# Substitutions in a minibinder against a Streptomyces Tat signal domain protein

The binder covers a patch of strands, loops and short helical stretches on a Streptomyces Tat pathway signal sequence domain protein. The surface mixes aromatic and aliphatic side chains with polar groups and exposed backbone. All structures here are computed, and each change in binding reflects a model's assessment of the interface rather than a measurement.

Target sequence: MTAAAVAAGSVFLWVTRPRPDPGPWPAQAVSVSYGGAVPGADRTGGALRFSLGIRVDAGPPVTVESIRQPSPALGLTAFPNPPVTVKNGSSRTMAIVVAVRDCKTAPRNAGLPFLDVTLRNARAKQDQSFILGDRYARDLARAVADYCERPPRLS

The starting design, an 87-residue minibinder, is the first lead: HILIIRMKPTLRKLQRLLARQQRKLERATGSRNREEIREKISQLQIMIRQLTIIIENIEIPLESGEVTPFAVRQAEETLEQIQELIQ

Predicted complex (target, then binder):
Amino acid sequence: MTAAAVAAGSVFLWVTRPRPDPGPWPAQAVSVSYGGAVPGADRTGGALRFSLGIRVDAGPPVTVESIRQPSPALGLTAFPNPPVTVKNGSSRTMAIVVAVRDCKTAPRNAGLPFLDVTLRNARAKQDQSFILGDRYARDLARAVADYCERPPRLS
Amino acid sequence: HILIIRMKPTLRKLQRLLARQQRKLERATGSRNREEIREKISQLQIMIRQLTIIIENIEIPLESGEVTPFAVRQAEETLEQIQELIQ
């Protein structure tokens, strides 16, 4: 084998080498679930306290870097505070408190069913929107209405 | 990729609805009427942002065949919820 043939073969092997599987994107690996409203929102000045389940189904550990509610009139605090890391095959339960920043600007449709997160694993950092479902939307809308002493938007 | 085929027309519909409400607000009088239009605008903006995020997070892994059935079901549920909200 000439030096040129060895060099060409080495480049071929490096270019065609099996690449390590980087695992799934973080948004593809995480599921969330609404665990329902729980008492105690008023102890922290909130309108709604609820249980959130976070599960990692595949790949490397996922760190939840932030959790947000998309309505600008609402604030969100999570317990434990992000960042929170969840391993493959594991789940984590978090307590979430949603607060009303200003009842005058709080929309009657505050019960949109979305929760926004920032997720990171070894592959990437992604923002993702999760849907928590109709029960969450109704609980949130009722809680905001009760907190602000306004008639609920019935549906 | 039937999900993407369904999601992008829905995003375009949301954008058209938003533009309609914005024009309606420009002509509207009365504080209650204007508040109702602003709430609709805020709702549409949130749905547009959320659907955009979901489309992006599906399109990239789809190109490499990495979309999980779990992620597909979540995106379908989100699309259905948005479609219900704009009916």

Each step substitutes binder residues in the current lead.

## A71G

Is the A71G variant a stronger binder than the current lead? No, it is predicted to be far weaker. A71, in the third helix, rests against target Q28. Glycine removes that methyl group and may loosen the helix, though no reliable pose emerges to confirm this.

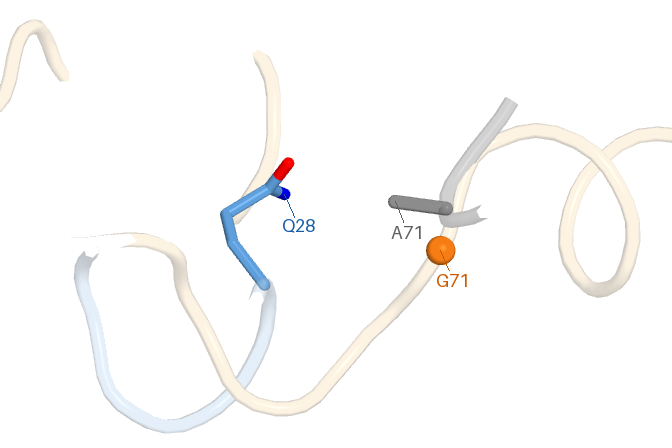
A71G overlaid on the earlier pose near Q28, with the old side chain gray, the new one orange and target residues blue. The close-ups each come from a single predicted structure, whose polar contacts are dashed; the text counts only contacts that most of the models share.

## T68S

Does T68S favour binding or disfavour it? The model says it strongly disfavours it. T68, in the loop between the second and third helices, hydrogen-bonds through its backbone to target Q28. Serine could do likewise, so that contact does not explain why the variant cannot be placed with confidence.

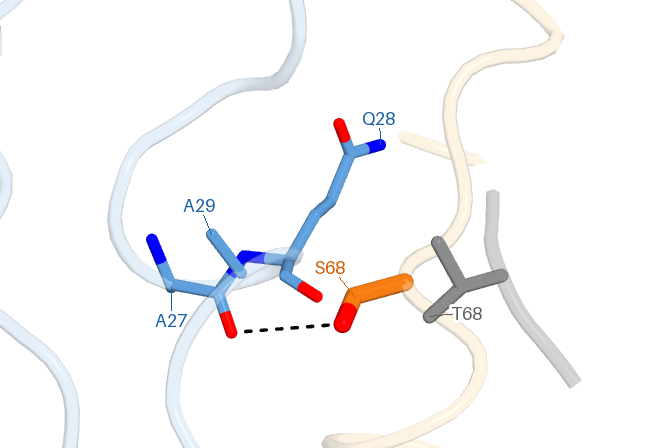
T68S beside target A27, Q28 and A29.

## E39W/I58N/F70Y/Q74W

With E39W/I58N/F70Y/Q74W, does binding drop? Yes, predicted binding drops. In the second helix, E39 meets target P107 and R108, while I58 grazes Q28. In the third, F70 lies on target V30 and S31, and Q74 on F130. The variant's pose is uncertain, and no single substitution can be blamed.

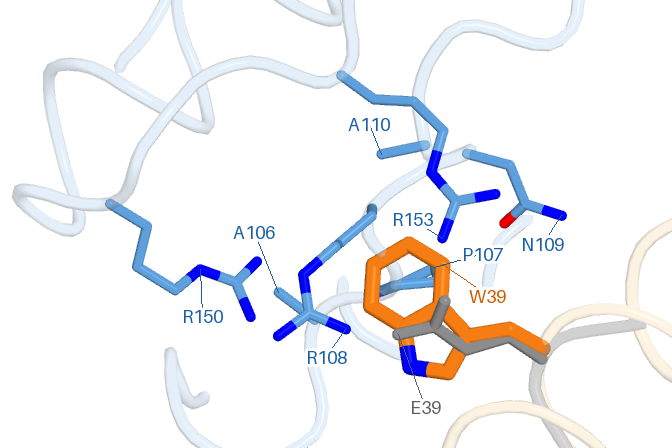
E39W overlaid on the earlier pose near target P107, R108 and N109.

## I60Q

Would the I60Q variant outcompete the current lead? No, it is expected to lose badly. I60, late in the second helix, leans on target W25. Glutamine is more polar but can also lie against an aromatic ring, and without a dependable pose the cause stays open.

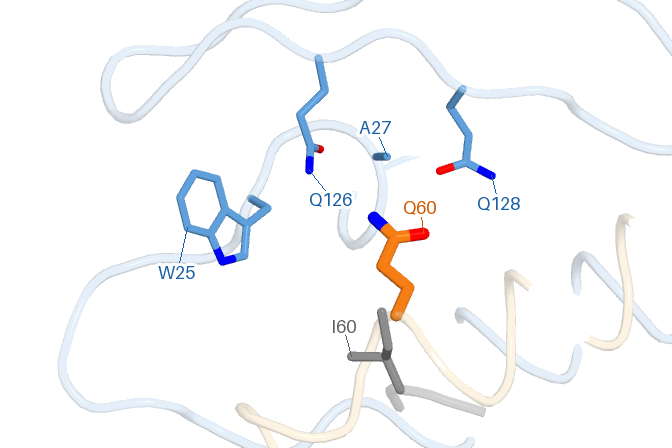
I60Q beside target W25, Q126 and Q128.

## E39K/N57I/E66Q/A71L

Does E39K/N57I/E66Q/A71L make this a better binder? No, a much worse one in the prediction, with no settled pose. Binder N57 hydrogen-bonds to target Q128 and the D127 backbone, which an isoleucine side chain cannot do. Loop residue E66 gives up the charge that pairs with target R123, lysine brings positive charge near R108, and leucine may crowd Q28. Any of these could contribute.

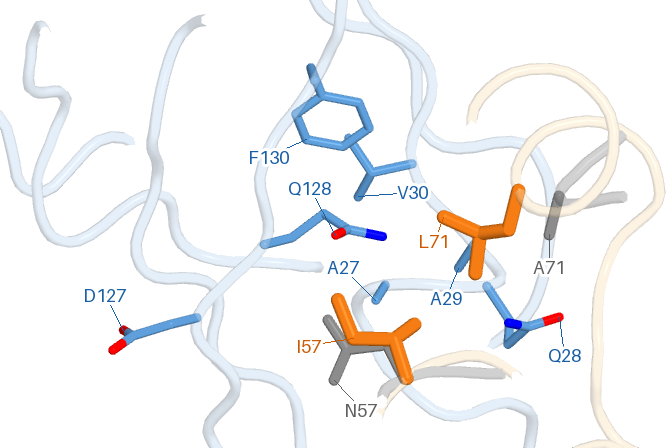
N57I and A71L overlaid on the earlier pose near target Q28, D127 and Q128.

## E66R

Would E66R compromise the binder's hold? Yes, severely, according to the model. E66 forms a salt bridge with target R123 and a hydrogen bond with W25. Arginine would set one positive charge against another, a plausible reason that no convincing complex appears.

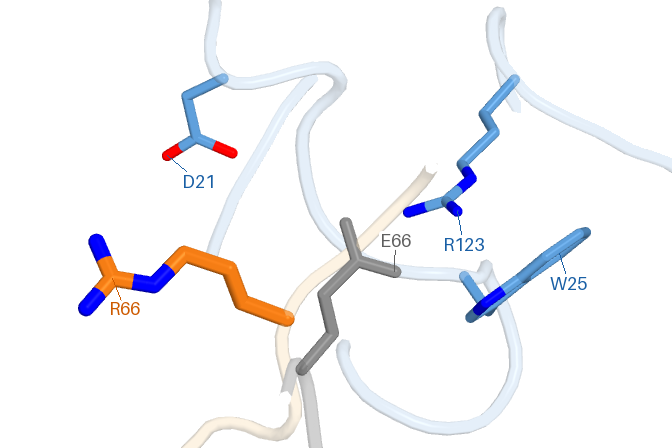
E66R beside target D21, W25 and R123.

## N57G/I60K/E66D/L85I

Is N57G/I60K/E66D/L85I stronger than the current lead? No, it is computed to be much weaker. Glycine removes the binder's N57 side chain, lysine puts charge by target W25, and aspartate shortens the reach toward R123. L85, ending the third helix, only brushes target L112 and P113. With the pose unresolved, these effects cannot be separated.

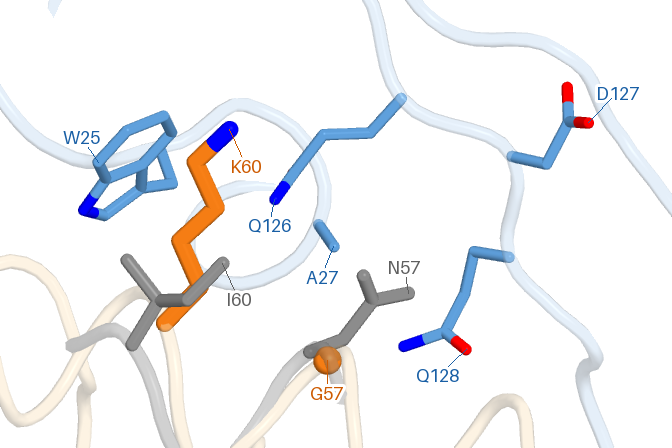
N57G and I60K overlaid on the earlier pose near target W25, D127 and Q128.

## I46L

Does I46L favour binding or disfavour it? It heavily disfavours predicted binding. I46, in the second helix, nestles against target P70 and L112. Leucine is equally large but branches differently, so shape may matter here, although the model offers no trustworthy arrangement to inspect.

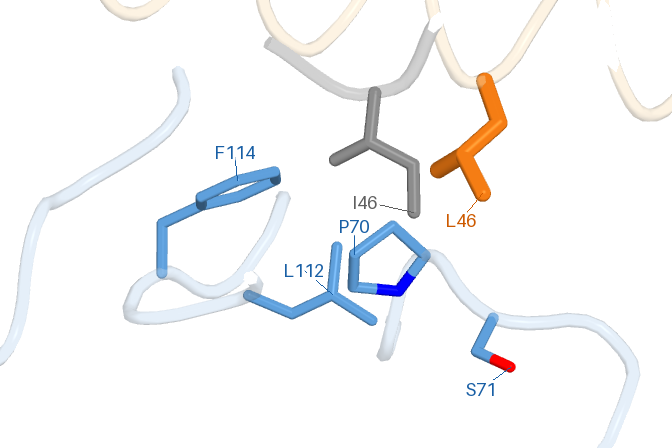
I46L beside target P70, S71, L112 and F114.

## I60Y

With I60Y, does binding drop? Yes, modelled binding falls sharply. Tyrosine replaces the isoleucine lying on target W25, and the pose becomes doubtful. Its rigid ring may be too bulky, though size alone would not explain the glutamine result.

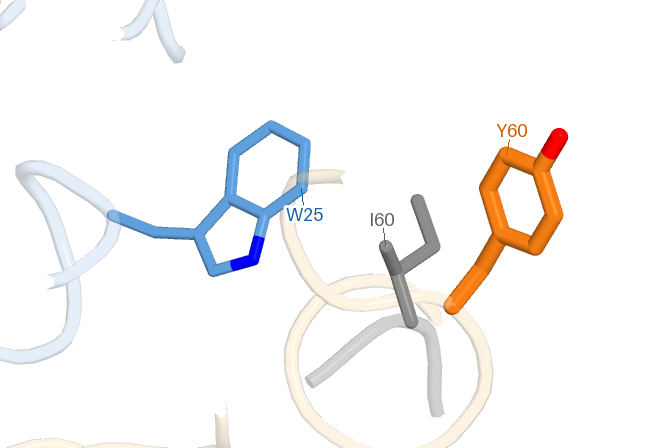
I60Y overlaid on the earlier pose beside target W25.

## I60V/F70Q/A71F/L85Q

Would I60V/F70Q/A71F/L85Q outcompete the current lead? No, it is predicted to lose by a wide margin. Valine offers target W25 less surface, glutamines replace hydrophobic side chains near V30 and L112, and phenylalanine takes alanine's small spot by Q28. No credible pose shows which matters.

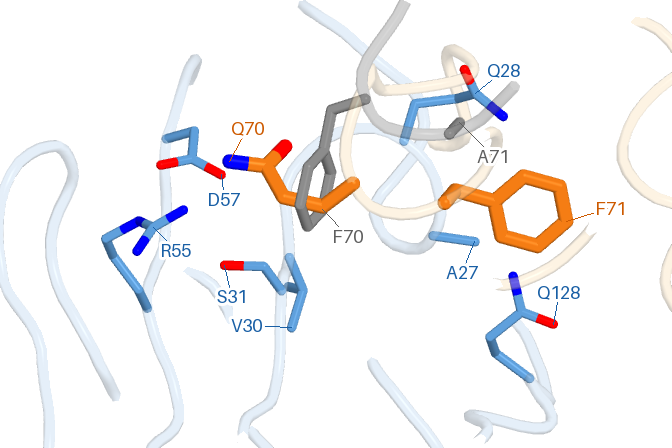
F70Q and A71F overlaid on the earlier pose near target Q28, V30 and S31.

## Q74R

Does Q74R make this a better binder? Yes, the model says it does. Q74 simply rests on target F130, whereas arginine keeps that contact and hydrogen-bonds to the backbone of A27 and V30. Engaging exposed backbone probably outweighs the lost packing of binder N57 on A27. This variant becomes the current lead.

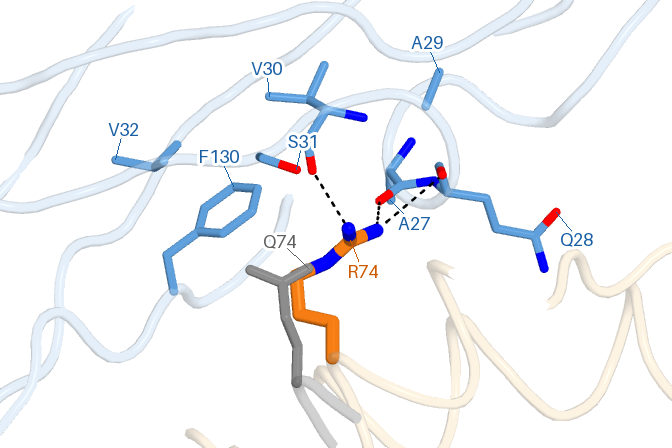
Q74R beside target A27, V30 and F130.

## L85K

Would L85K compromise the binder's hold? Yes, the predicted hold weakens. In the current lead, L85 sits against target P113, while lysine merely skims N109 and L112. Binder I54 also leaves target S129. The lost packing seems to outweigh the relief of moving binder E84 away from like-charged D134.

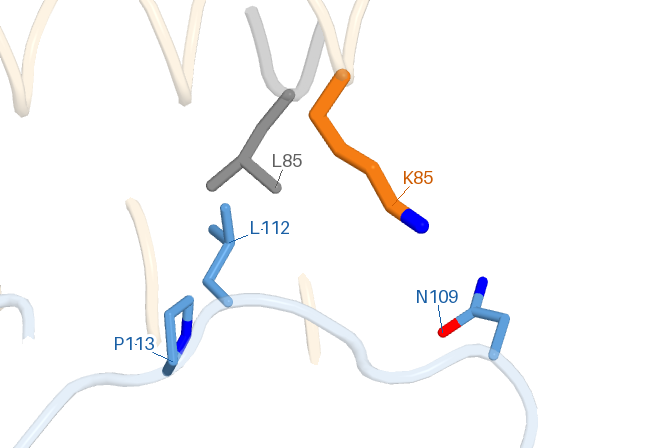
L85K beside target N109, L112 and P113.

## E39Q

Is the E39Q variant stronger than the current lead? No, the two are modelled as about equivalent. E39 lies against target R108 and hydrogen-bonds to its backbone, while glutamine bonds to the K104 backbone instead. The trade looks even, suggesting that charge is dispensable here. The current lead keeps E39.

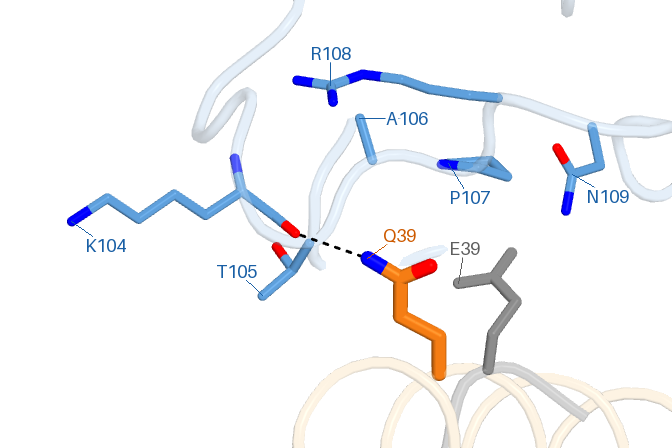
E39Q beside target K104, P107 and R108.

## I53T

Does I53T favour binding or disfavour it? The prediction disfavours it strongly. I53, in the second helix, presses on target Q128. Smaller, polar threonine probably covers that side chain less well, but its placement is too uncertain to tell.

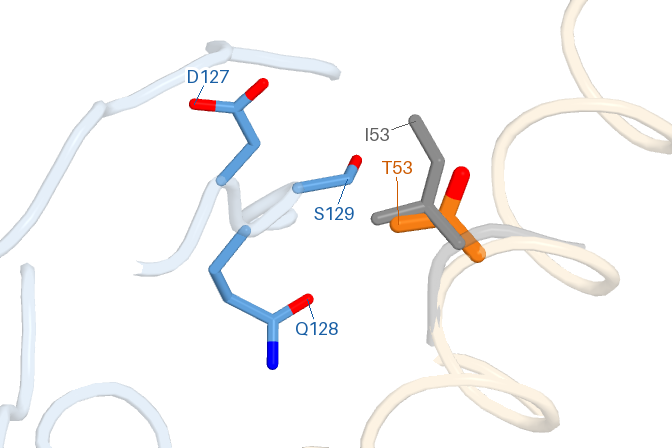
I53T overlaid on the earlier pose near target D127, Q128 and S129.

## F70I

With F70I, does binding drop? No, predicted binding climbs steeply. F70 by now lies against target D57, whereas isoleucine only grazes P24, Q28, D57 and A58. Elsewhere, binder L51, I54 and N57 gain packing on target F114, I131 and A27, respectively. Binder E66 loses its hydrogen bond to W25, and A71 and R74 stop packing on Q28 and F130. Removing the ring may let the second helix settle more closely. The current lead now carries Q74R/F70I.

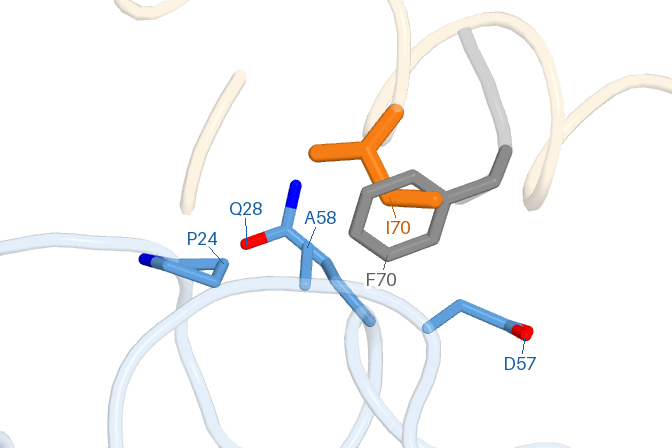
F70I near target P24, Q28, D57 and A58, with the old binder overlaid on the new pose.

## E39N/I60Q/R74N/Q81W

Would E39N/I60Q/R74N/Q81W outcompete the current lead? Yes, it is expected to, and all these substitutions are kept.

The pose shifts. R74 had engaged target Q28 and formed a salt bridge with D57, while N74 hydrogen-bonds to the backbone of S129 and I131 and rests on F130. Q81, in the third helix, lay on target I131, whereas W81 spreads over L112, P113, F114 and I131 and hydrogen-bonds to D134. Tryptophan's broad ring and NH group suit such a hydrophobic patch with an acidic edge.

Q60 stays on target W25 and adds a hydrogen bond to Q126, while N39, like E39 in the preceding lead, makes only glancing contact. Binder E66 and T68 regain hydrogen bonds to W25 and Q28, and I46 reaches S71, but M47 and L51 leave F114 and I54 leaves I131. No substitution can be credited individually. I60Q fared badly alone, so its effect appears to depend on context.

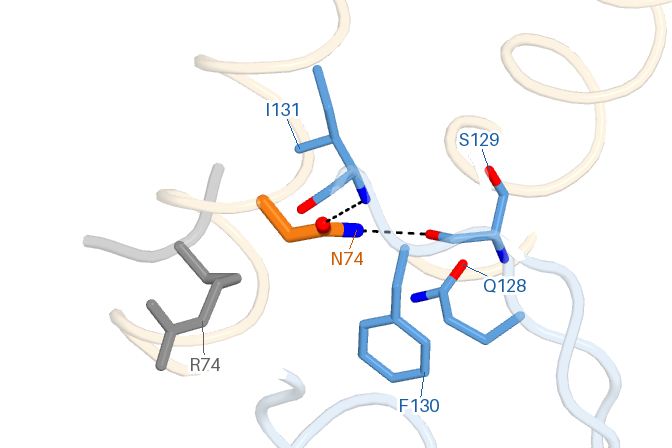
R74N near target S129, F130 and I131, with the old binder overlaid on the new pose.

## What does this target want from a binder?

The best design carries E39N/I60Q/F70I/Q74N/Q81W, has a confidently modelled interface, and is predicted to bind far better than the start.

Final sequence: HILIIRMKPTLRKLQRLLARQQRKLERATGSRNREEIRNKISQLQIMIRQLTIIIENIEQPLESGEVTPIAVRNAEETLEWIQELIQ

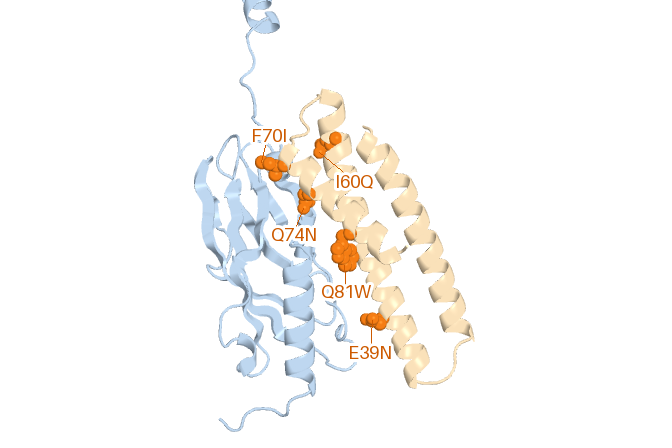
The final complex, with the target pale blue, the binder pale orange and side chains that differ from the start as orange spheres.

Along the binder's second helix, the predictions favour isoleucine at 46 against target P70 and L112, and at 53 against Q128. Polar Q50 and N57 remain in place, bonding to target D116 and the D127–S129 strand. In the loop, the predictions favour acidic E66 facing target R123 and threonine at 68 beside Q28.

In the third helix, they favour isoleucine over phenylalanine at 70, alanine at 71, leucine over lysine at 85, and a side chain at 74 that hydrogen-bonds to target backbone. W81 over the target's L112–F114 patch and Q60 on W25 are supported only as part of a combination. Position 39 looks comparatively tolerant.

The changes to avoid, on these predictions, are positive charge at 66, tyrosine at 60, threonine at 53, and even the modest-looking I46L, T68S and A71G.